# Shaping an antibody Fv against a bacterial DUF4258 domain-containing protein

The target is a bacterial DUF4258 domain-containing protein: MRFHYSKHLHEELDRRKISRKLLEQVLQGPEQKVPEVDNVTCYQSQVEIEGKPCLLRVMVNETVDPPVVVTVYRTSKISKYWRVP

The starting Fv, numbered sequentially along each chain: VH: EVQLVQSGAEVKKPGASVKVSCKASGYTFTYDYIHWVRQAPGQGLEWIGYILPAFGETTYRRKFQGRVTMTADTSTSTVYMELSSLRSEDTAVYYCAREEIETSDFPYWGQGTLVTVSS VL: DVQVTQSPSSLSASVGDRVTITCRSSQSLYDSYYGNLLSWYLHKPGKAPQLLIYEASNRASGVPDRFSGSGSGTDFTLTISSLQPEDFATYYCQQSLGLPWTFGQGTKVEIK

All structures and outcomes here come from computational predictions assessed at the binding interface, not from measurements.

## The VH side of the interface

The first step swaps VH Tyr31 to Ser, VH Glu57 to Asn and VH Glu99 to His, and the result is a much poorer predicted binder. In the starting design, VH Tyr31 rests against target Val37, Val40 and Met59, VH Glu57 forms a salt bridge with target Arg16, and VH Glu99 hydrogen-bonds to target His8. The variant cannot be placed reliably on the target, so its contacts are unknown. Losing the ring or either acid could be responsible. The starting Fv remains the working design, the one on which new swaps are made.

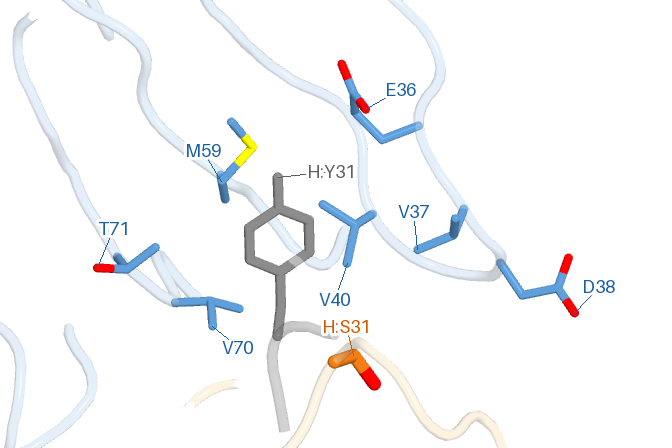
VH Tyr31 to Ser, with the old side chain in gray, the new one in orange and target residues, including Val37, Val40 and Met59, in blue. Throughout, dashed lines are the polar contacts of just the one model drawn; the text counts only contacts that most of the models share.

Swapping VH Tyr33 to Ser alone makes predicted binding much weaker. The tyrosine lays its ring against target His8 and hydrogen-bonds to target Glu12, both in a helix. Serine keeps a hydroxyl but holds it close to the backbone, so it probably can neither reach the glutamate nor cover the histidine. No dependable complex emerges, and the tyrosine stays.

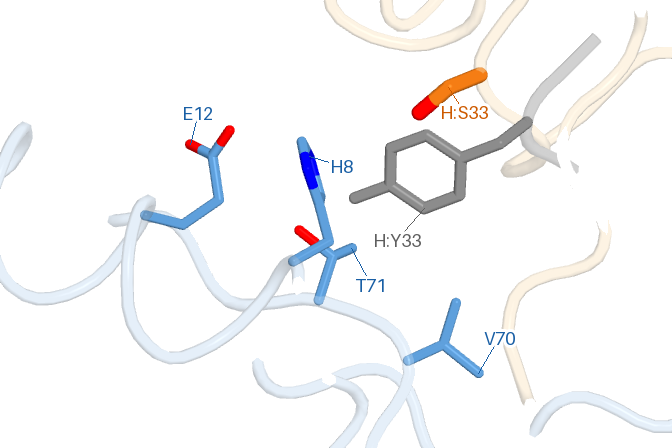
VH Tyr33 to Ser, beside target His8 and Glu12.

Next comes VH Tyr50 to Trp, which gives a far poorer predicted binder. VH Tyr50 also lies against target His8, and it hydrogen-bonds to target Glu11. Tryptophan is bulkier and lacks the hydroxyl, so in this setting it may forfeit that bond or crowd its neighbors. The modelled arrangement is too uncertain to tell, and the swap is dropped.

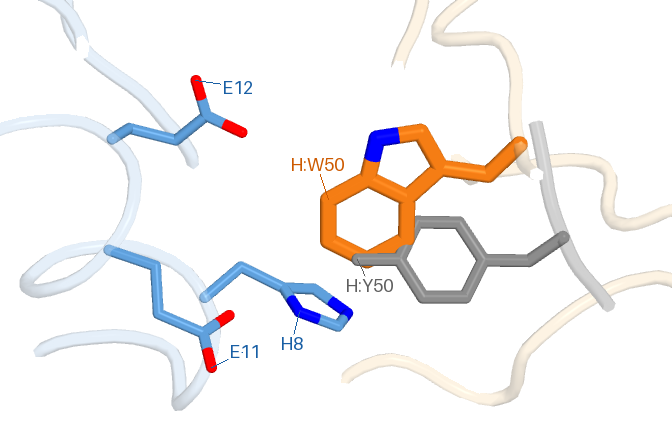
VH Tyr50 to Trp, with target His8, Glu11 and Glu12.

## The target's N-terminal loop and adjoining helix

With VH Phe29 to Val, VH Ser104 to Trp and VL Tyr34 to Gln together, predicted binding weakens sharply. The two VH residues only graze the target, at Asp38 and Lys7 respectively. VL Tyr34, however, lies along the target loop from His4 to Lys7 and hydrogen-bonds to the backbone of Tyr5 and Ser6. Its loss is the natural suspect, though this step cannot separate the swaps and yields no trustworthy structure. None is kept.

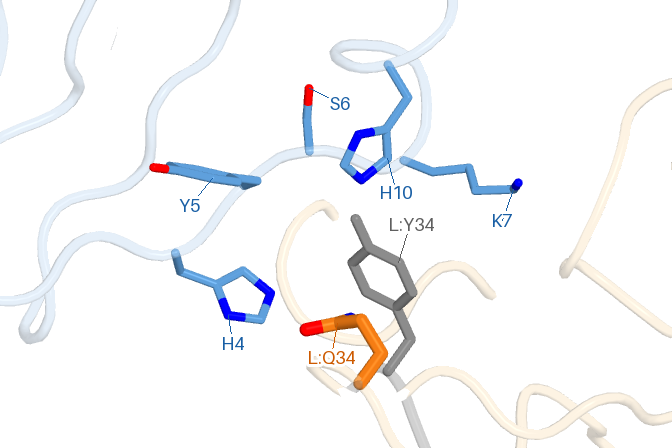
VL Tyr34 to Gln, along target His4, Tyr5, Ser6 and Lys7.

Combining VH Tyr31 to Glu, VH Tyr50 to Phe and VH Glu99 to Gly produces a much poorer predicted binder. It has no settled position on the target, but the old contacts suggest several costs. Glutamate brings a charge to the nonpolar patch of target Val37, Val40 and Met59. Phenylalanine lacks the hydroxyl that bonds to target Glu11, and glycine removes the side chain that bonds to target His8. The working design is unchanged.

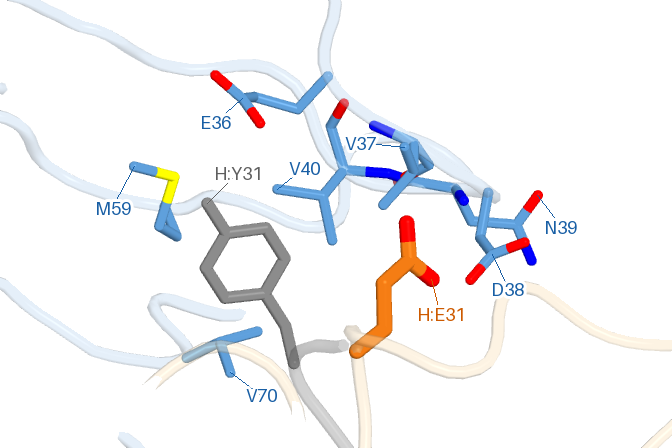
VH Tyr31 to Glu, laid onto the earlier design's pose near target Val37, Val40 and Met59.

VH Thr59 to Gly leaves predicted binding far weaker. The threonine only brushes target Arg15, and the variant has no reliable placement, so contacts do not explain the loss. Glycine may loosen the backbone that supports CDR-H2, since threonine favors an extended strand and glycine is very flexible. The swap is discarded.

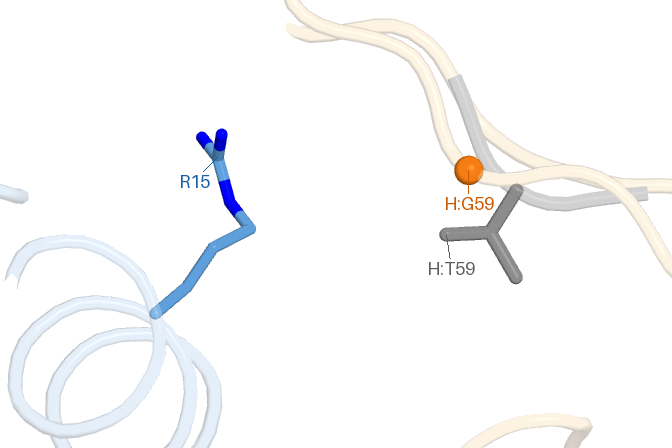
VH Thr59 to Gly, near target Arg15.

## The target's strands and the neighboring aromatic contacts

The next step makes three swaps, VH Thr28 to Asp, VH Ile101 to His and VH Glu102 to Thr, and gives a better predicted binder. VH Asp28 keeps the backbone hydrogen bond to target Asp38 and adds packing against target Val37. VH His101 stays against target Val70 but gives up the isoleucine's contact with Ser6. VH Thr102 still touches target Val68, and it packs against target His4 where the glutamate made a backbone hydrogen bond.

The rest of the interface shifts too. VH Tyr31 gains contact with target Thr71, VL Tyr33 with target His4, and VL Ser96 makes a backbone hydrogen bond to target Lys7. VH Glu57 no longer sits close to the like charge of target Glu12. Meanwhile VH Tyr27 loses its packing against target Asp38, and VH Tyr50 its bond to target Glu11. This step credits no single swap, and all three enter the working design.

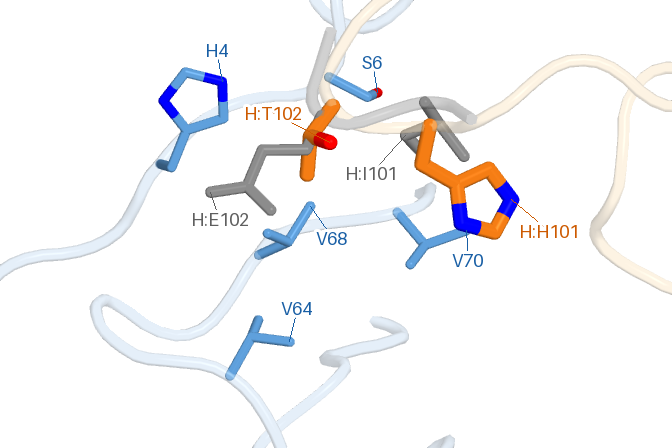
VH Ile101 to His and VH Glu102 to Thr, facing target His4, Ser6, Val68 and Val70.

Tried alone on this new background, VL Tyr34 to Gln makes a much poorer predicted binder. The tyrosine covers target His4, Ser6 and Lys7 while bonding to the backbone of Tyr5 and Ser6, and without it no convincing complex is found. Glutamine can form hydrogen bonds, but it probably cannot replace a broad, rigid ring that both packs and positions a hydroxyl. The tyrosine is retained.

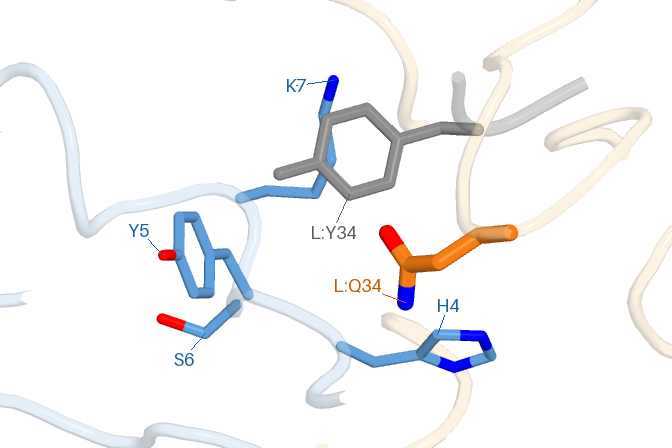
VL Tyr34 to Gln, against the target stretch from His4 to Lys7.

VH Tyr50 to Trp is now made on the updated working design, and predicted binding is stronger. Both rings lie against target His8, so the contacts do not show where the gain arises. One plausible reading is that the tyrosine has already lost its bond to target Glu11, leaving little to sacrifice for a larger ring. The same swap was very costly in the starting design, so its effect depends on its surroundings. VH Trp50 is carried forward.

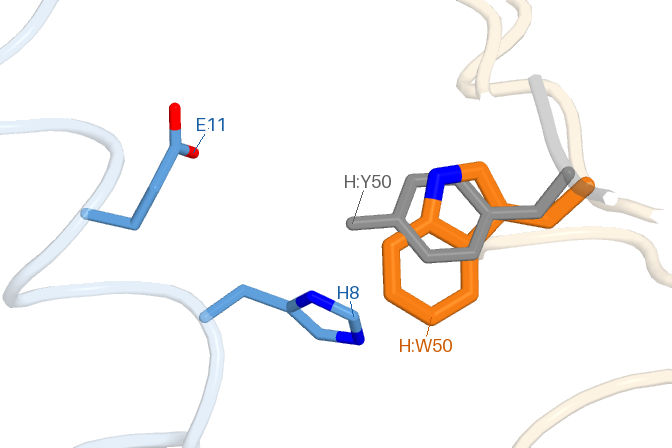
VH Tyr50 to Trp, beside target His8 and Glu11.

Swapping VH His101 to Phe, VH Ser104 to Glu and VL Tyr34 to Trp greatly weakens predicted binding. Beforehand, VH His101 rests on target Val70, VH Ser104 scarcely meets target Lys7, and VL Tyr34 holds the target's N-terminal loop. Tryptophan is aromatic but may be unable to reproduce the tyrosine's bonds to that backbone. With three changes and no reliable structure, the cause stays open, and the set is dropped.

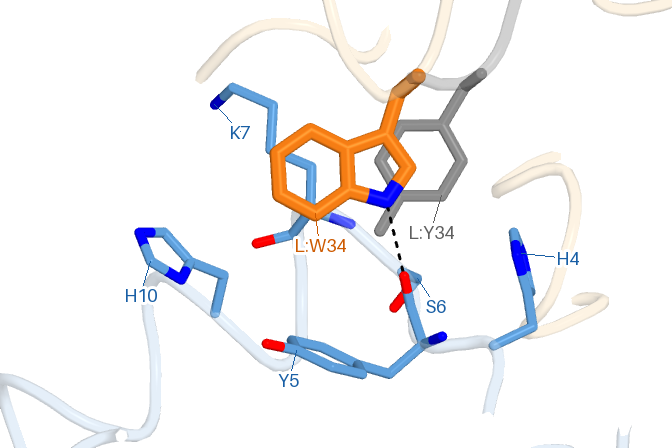
VL Tyr34 to Trp, with target His4, Tyr5, Ser6 and Lys7.

VH Tyr31 to Arg yields a far poorer predicted binder. By now the tyrosine hydrogen-bonds to target Glu36 and sits against Val37, Met59 and Thr71 on the target's strands. Arginine could in principle pair with that glutamate, yet the variant finds no clear binding position. This largely nonpolar patch seems to suit a neutral ring better than a flexible, charged chain, and VH Tyr31 stays.

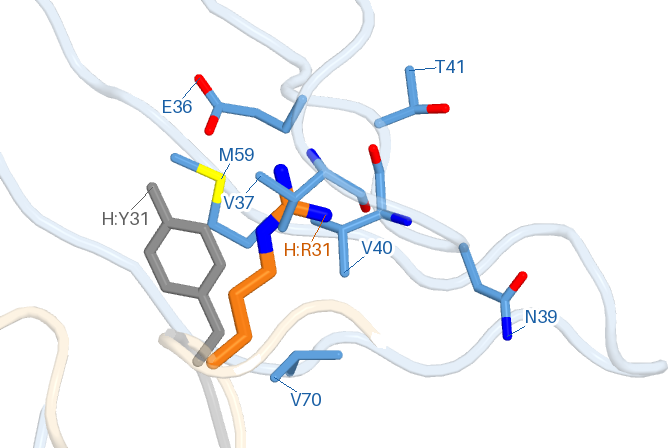
VH Tyr31 to Arg, superposed on the earlier design's pose near target Glu36, Val37 and Met59.

Returning VH Thr102 to Glu makes predicted binding much weaker. Both side chains touch target Val68, so the contacts alone do not account for the difference. A small, branched, neutral residue may suit the valine better than a carboxylate, which is costly to shield from water. This step isolates one of the three swaps adopted together and shows that the threonine matters in the working design, where it remains.

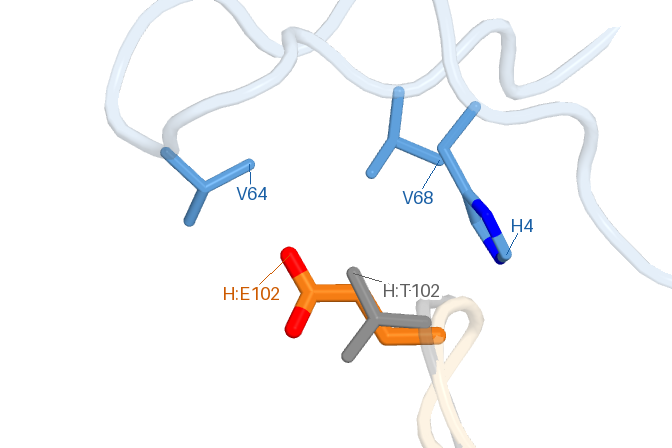
VH Thr102 to Glu, near target His4, Val64 and Val68.

## Around target Lys7 and the helix arginines

Together, VH Tyr27 to Ile, VH Tyr31 to Arg and VL Ser96 to Tyr give a much poorer predicted binder. VH Tyr27 has only a glancing contact with target Asp38, while VL Ser96 makes a backbone hydrogen bond to target Lys7. The variant's own contacts cannot be established. Since the arginine swap is damaging alone, it could explain the result, and little is learned about the other two. All are set aside.

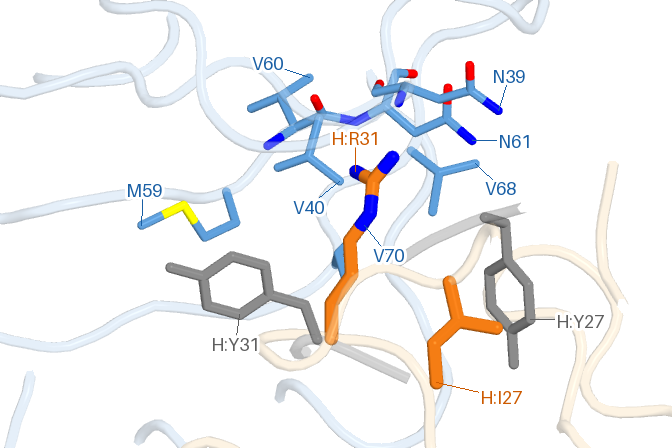
VH Tyr31 to Arg and VH Tyr27 to Ile, laid onto the earlier design's pose near target Asn39, Val40 and Met59.

After VH Tyr33 to Ser, VH Glu57 to Trp and VH Ser104 to Asp, predicted binding is far weaker. VH Glu57 forms salt bridges with target Arg15 and Arg16, which tryptophan cannot do, and VH Ser104 lightly touches target Lys7. However, VH Tyr33 to Ser was already costly alone in the starting design, so the loss cannot be pinned on the salt bridges. The complex is poorly defined, and the working design stands.

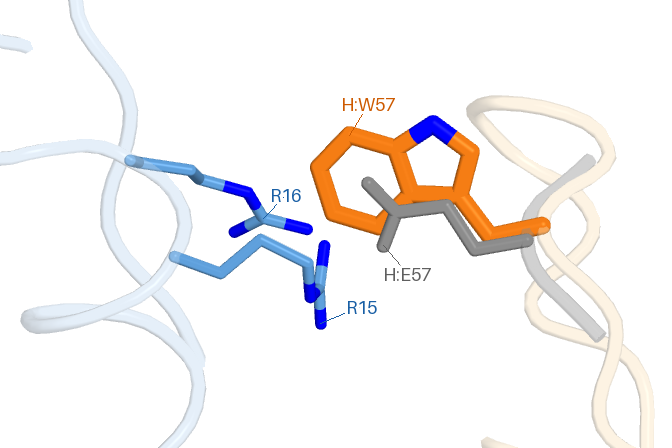
VH Glu57 to Trp, superposed on the earlier design's pose beside target Arg15 and Arg16.

VL Trp101 to Tyr gives a better predicted binder. The tryptophan hardly reaches target Lys7, whereas the tyrosine hydrogen-bonds to it, probably because its hydroxyl offers a polar partner at the tip of the ring. Elsewhere, VH Tyr33 gains a hydrogen bond to target Arg15, and VH His101 gains packing and a backbone hydrogen bond with target Ser6, although VH Trp50 loses its packing against target His8. The swap joins the working design.

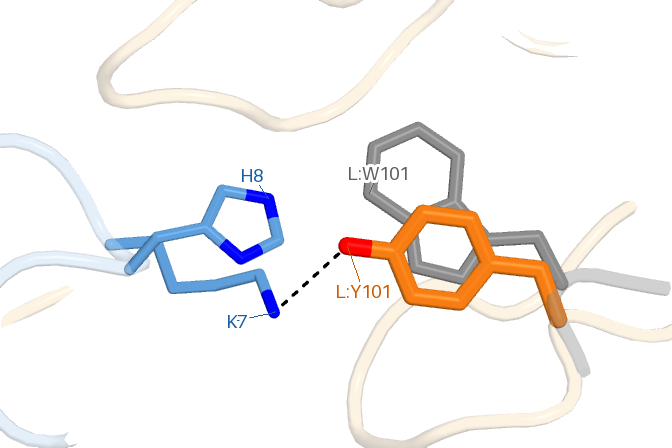
VL Trp101 to Tyr, with target Lys7 and His8.

With VH Tyr33 to Asn, predicted binding becomes much weaker. The tyrosine now lies against target His8 and hydrogen-bonds to both Glu12 and Arg15 of the target helix, while the asparagine variant cannot be positioned with any certainty. Like serine, asparagine is polar but probably too short to span these residues. The swap is not kept.

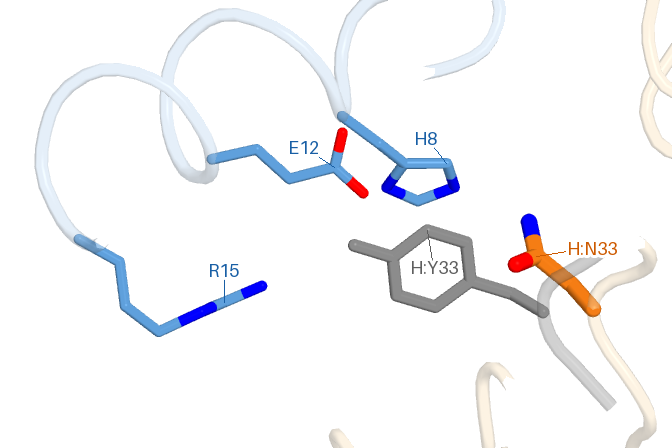
VH Tyr33 to Asn, facing target His8, Glu12 and Arg15.

## The whole interface

The best design overall carries VH Thr28 to Asp, VH Tyr50 to Trp, VH Ile101 to His, VH Glu102 to Thr and VL Trp101 to Tyr. It is a much better predicted binder than the starting Fv, and its interface is modelled with confidence.

Its sequence: VH: EVQLVQSGAEVKKPGASVKVSCKASGYDFTYDYIHWVRQAPGQGLEWIGWILPAFGETTYRRKFQGRVTMTADTSTSTVYMELSSLRSEDTAVYYCAREEHTTSDFPYWGQGTLVTVSS VL: DVQVTQSPSSLSASVGDRVTITCRSSQSLYDSYYGNLLSWYLHKPGKAPQLLIYEASNRASGVPDRFSGSGSGTDFTLTISSLQPEDFATYYCQQSLGLPYTFGQGTKVEIK

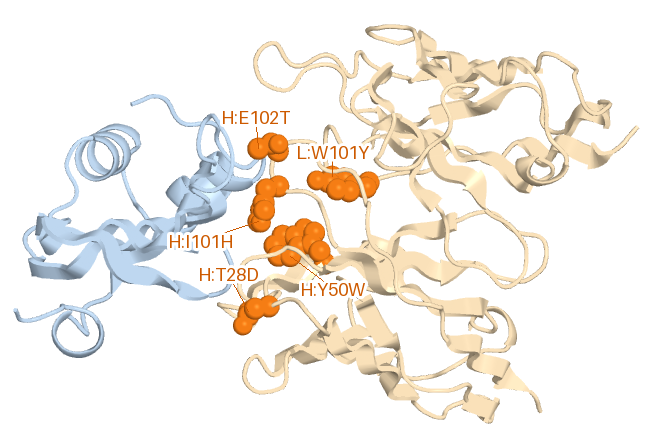
The whole final complex, with the target in pale blue, the binder in pale orange and side chains that differ from the start as orange spheres.

For this target, the predictions favor tyrosines that pack and hydrogen-bond at once: VH Tyr31 on the target's strands at Glu36, Val37, Met59 and Thr71; VH Tyr33 on its helix at His8, Glu12 and Arg15; and VL Tyr34 along its loop from His4 to Lys7. They also favor a small, neutral threonine at VH 102 beside target Val68, and a tyrosine at VL 101 that can bond to target Lys7. Tryptophan at VH 50 is favored only after the swaps at VH 28, 101 and 102.

The best model also keeps VH Glu57 against the target's helix arginines, VH Glu99 against target His8, VH Phe55 on target Arg16 and Tyr73, and VL Tyr33 on target His4, though no step tests these individually.

The predictions argue against short polar residues at VH 33, glutamine at VL 34, arginine at VH 31 and glutamate at VH 102. They also disfavor glycine at VH 59, a reminder that a residue with little target contact is not necessarily free to change.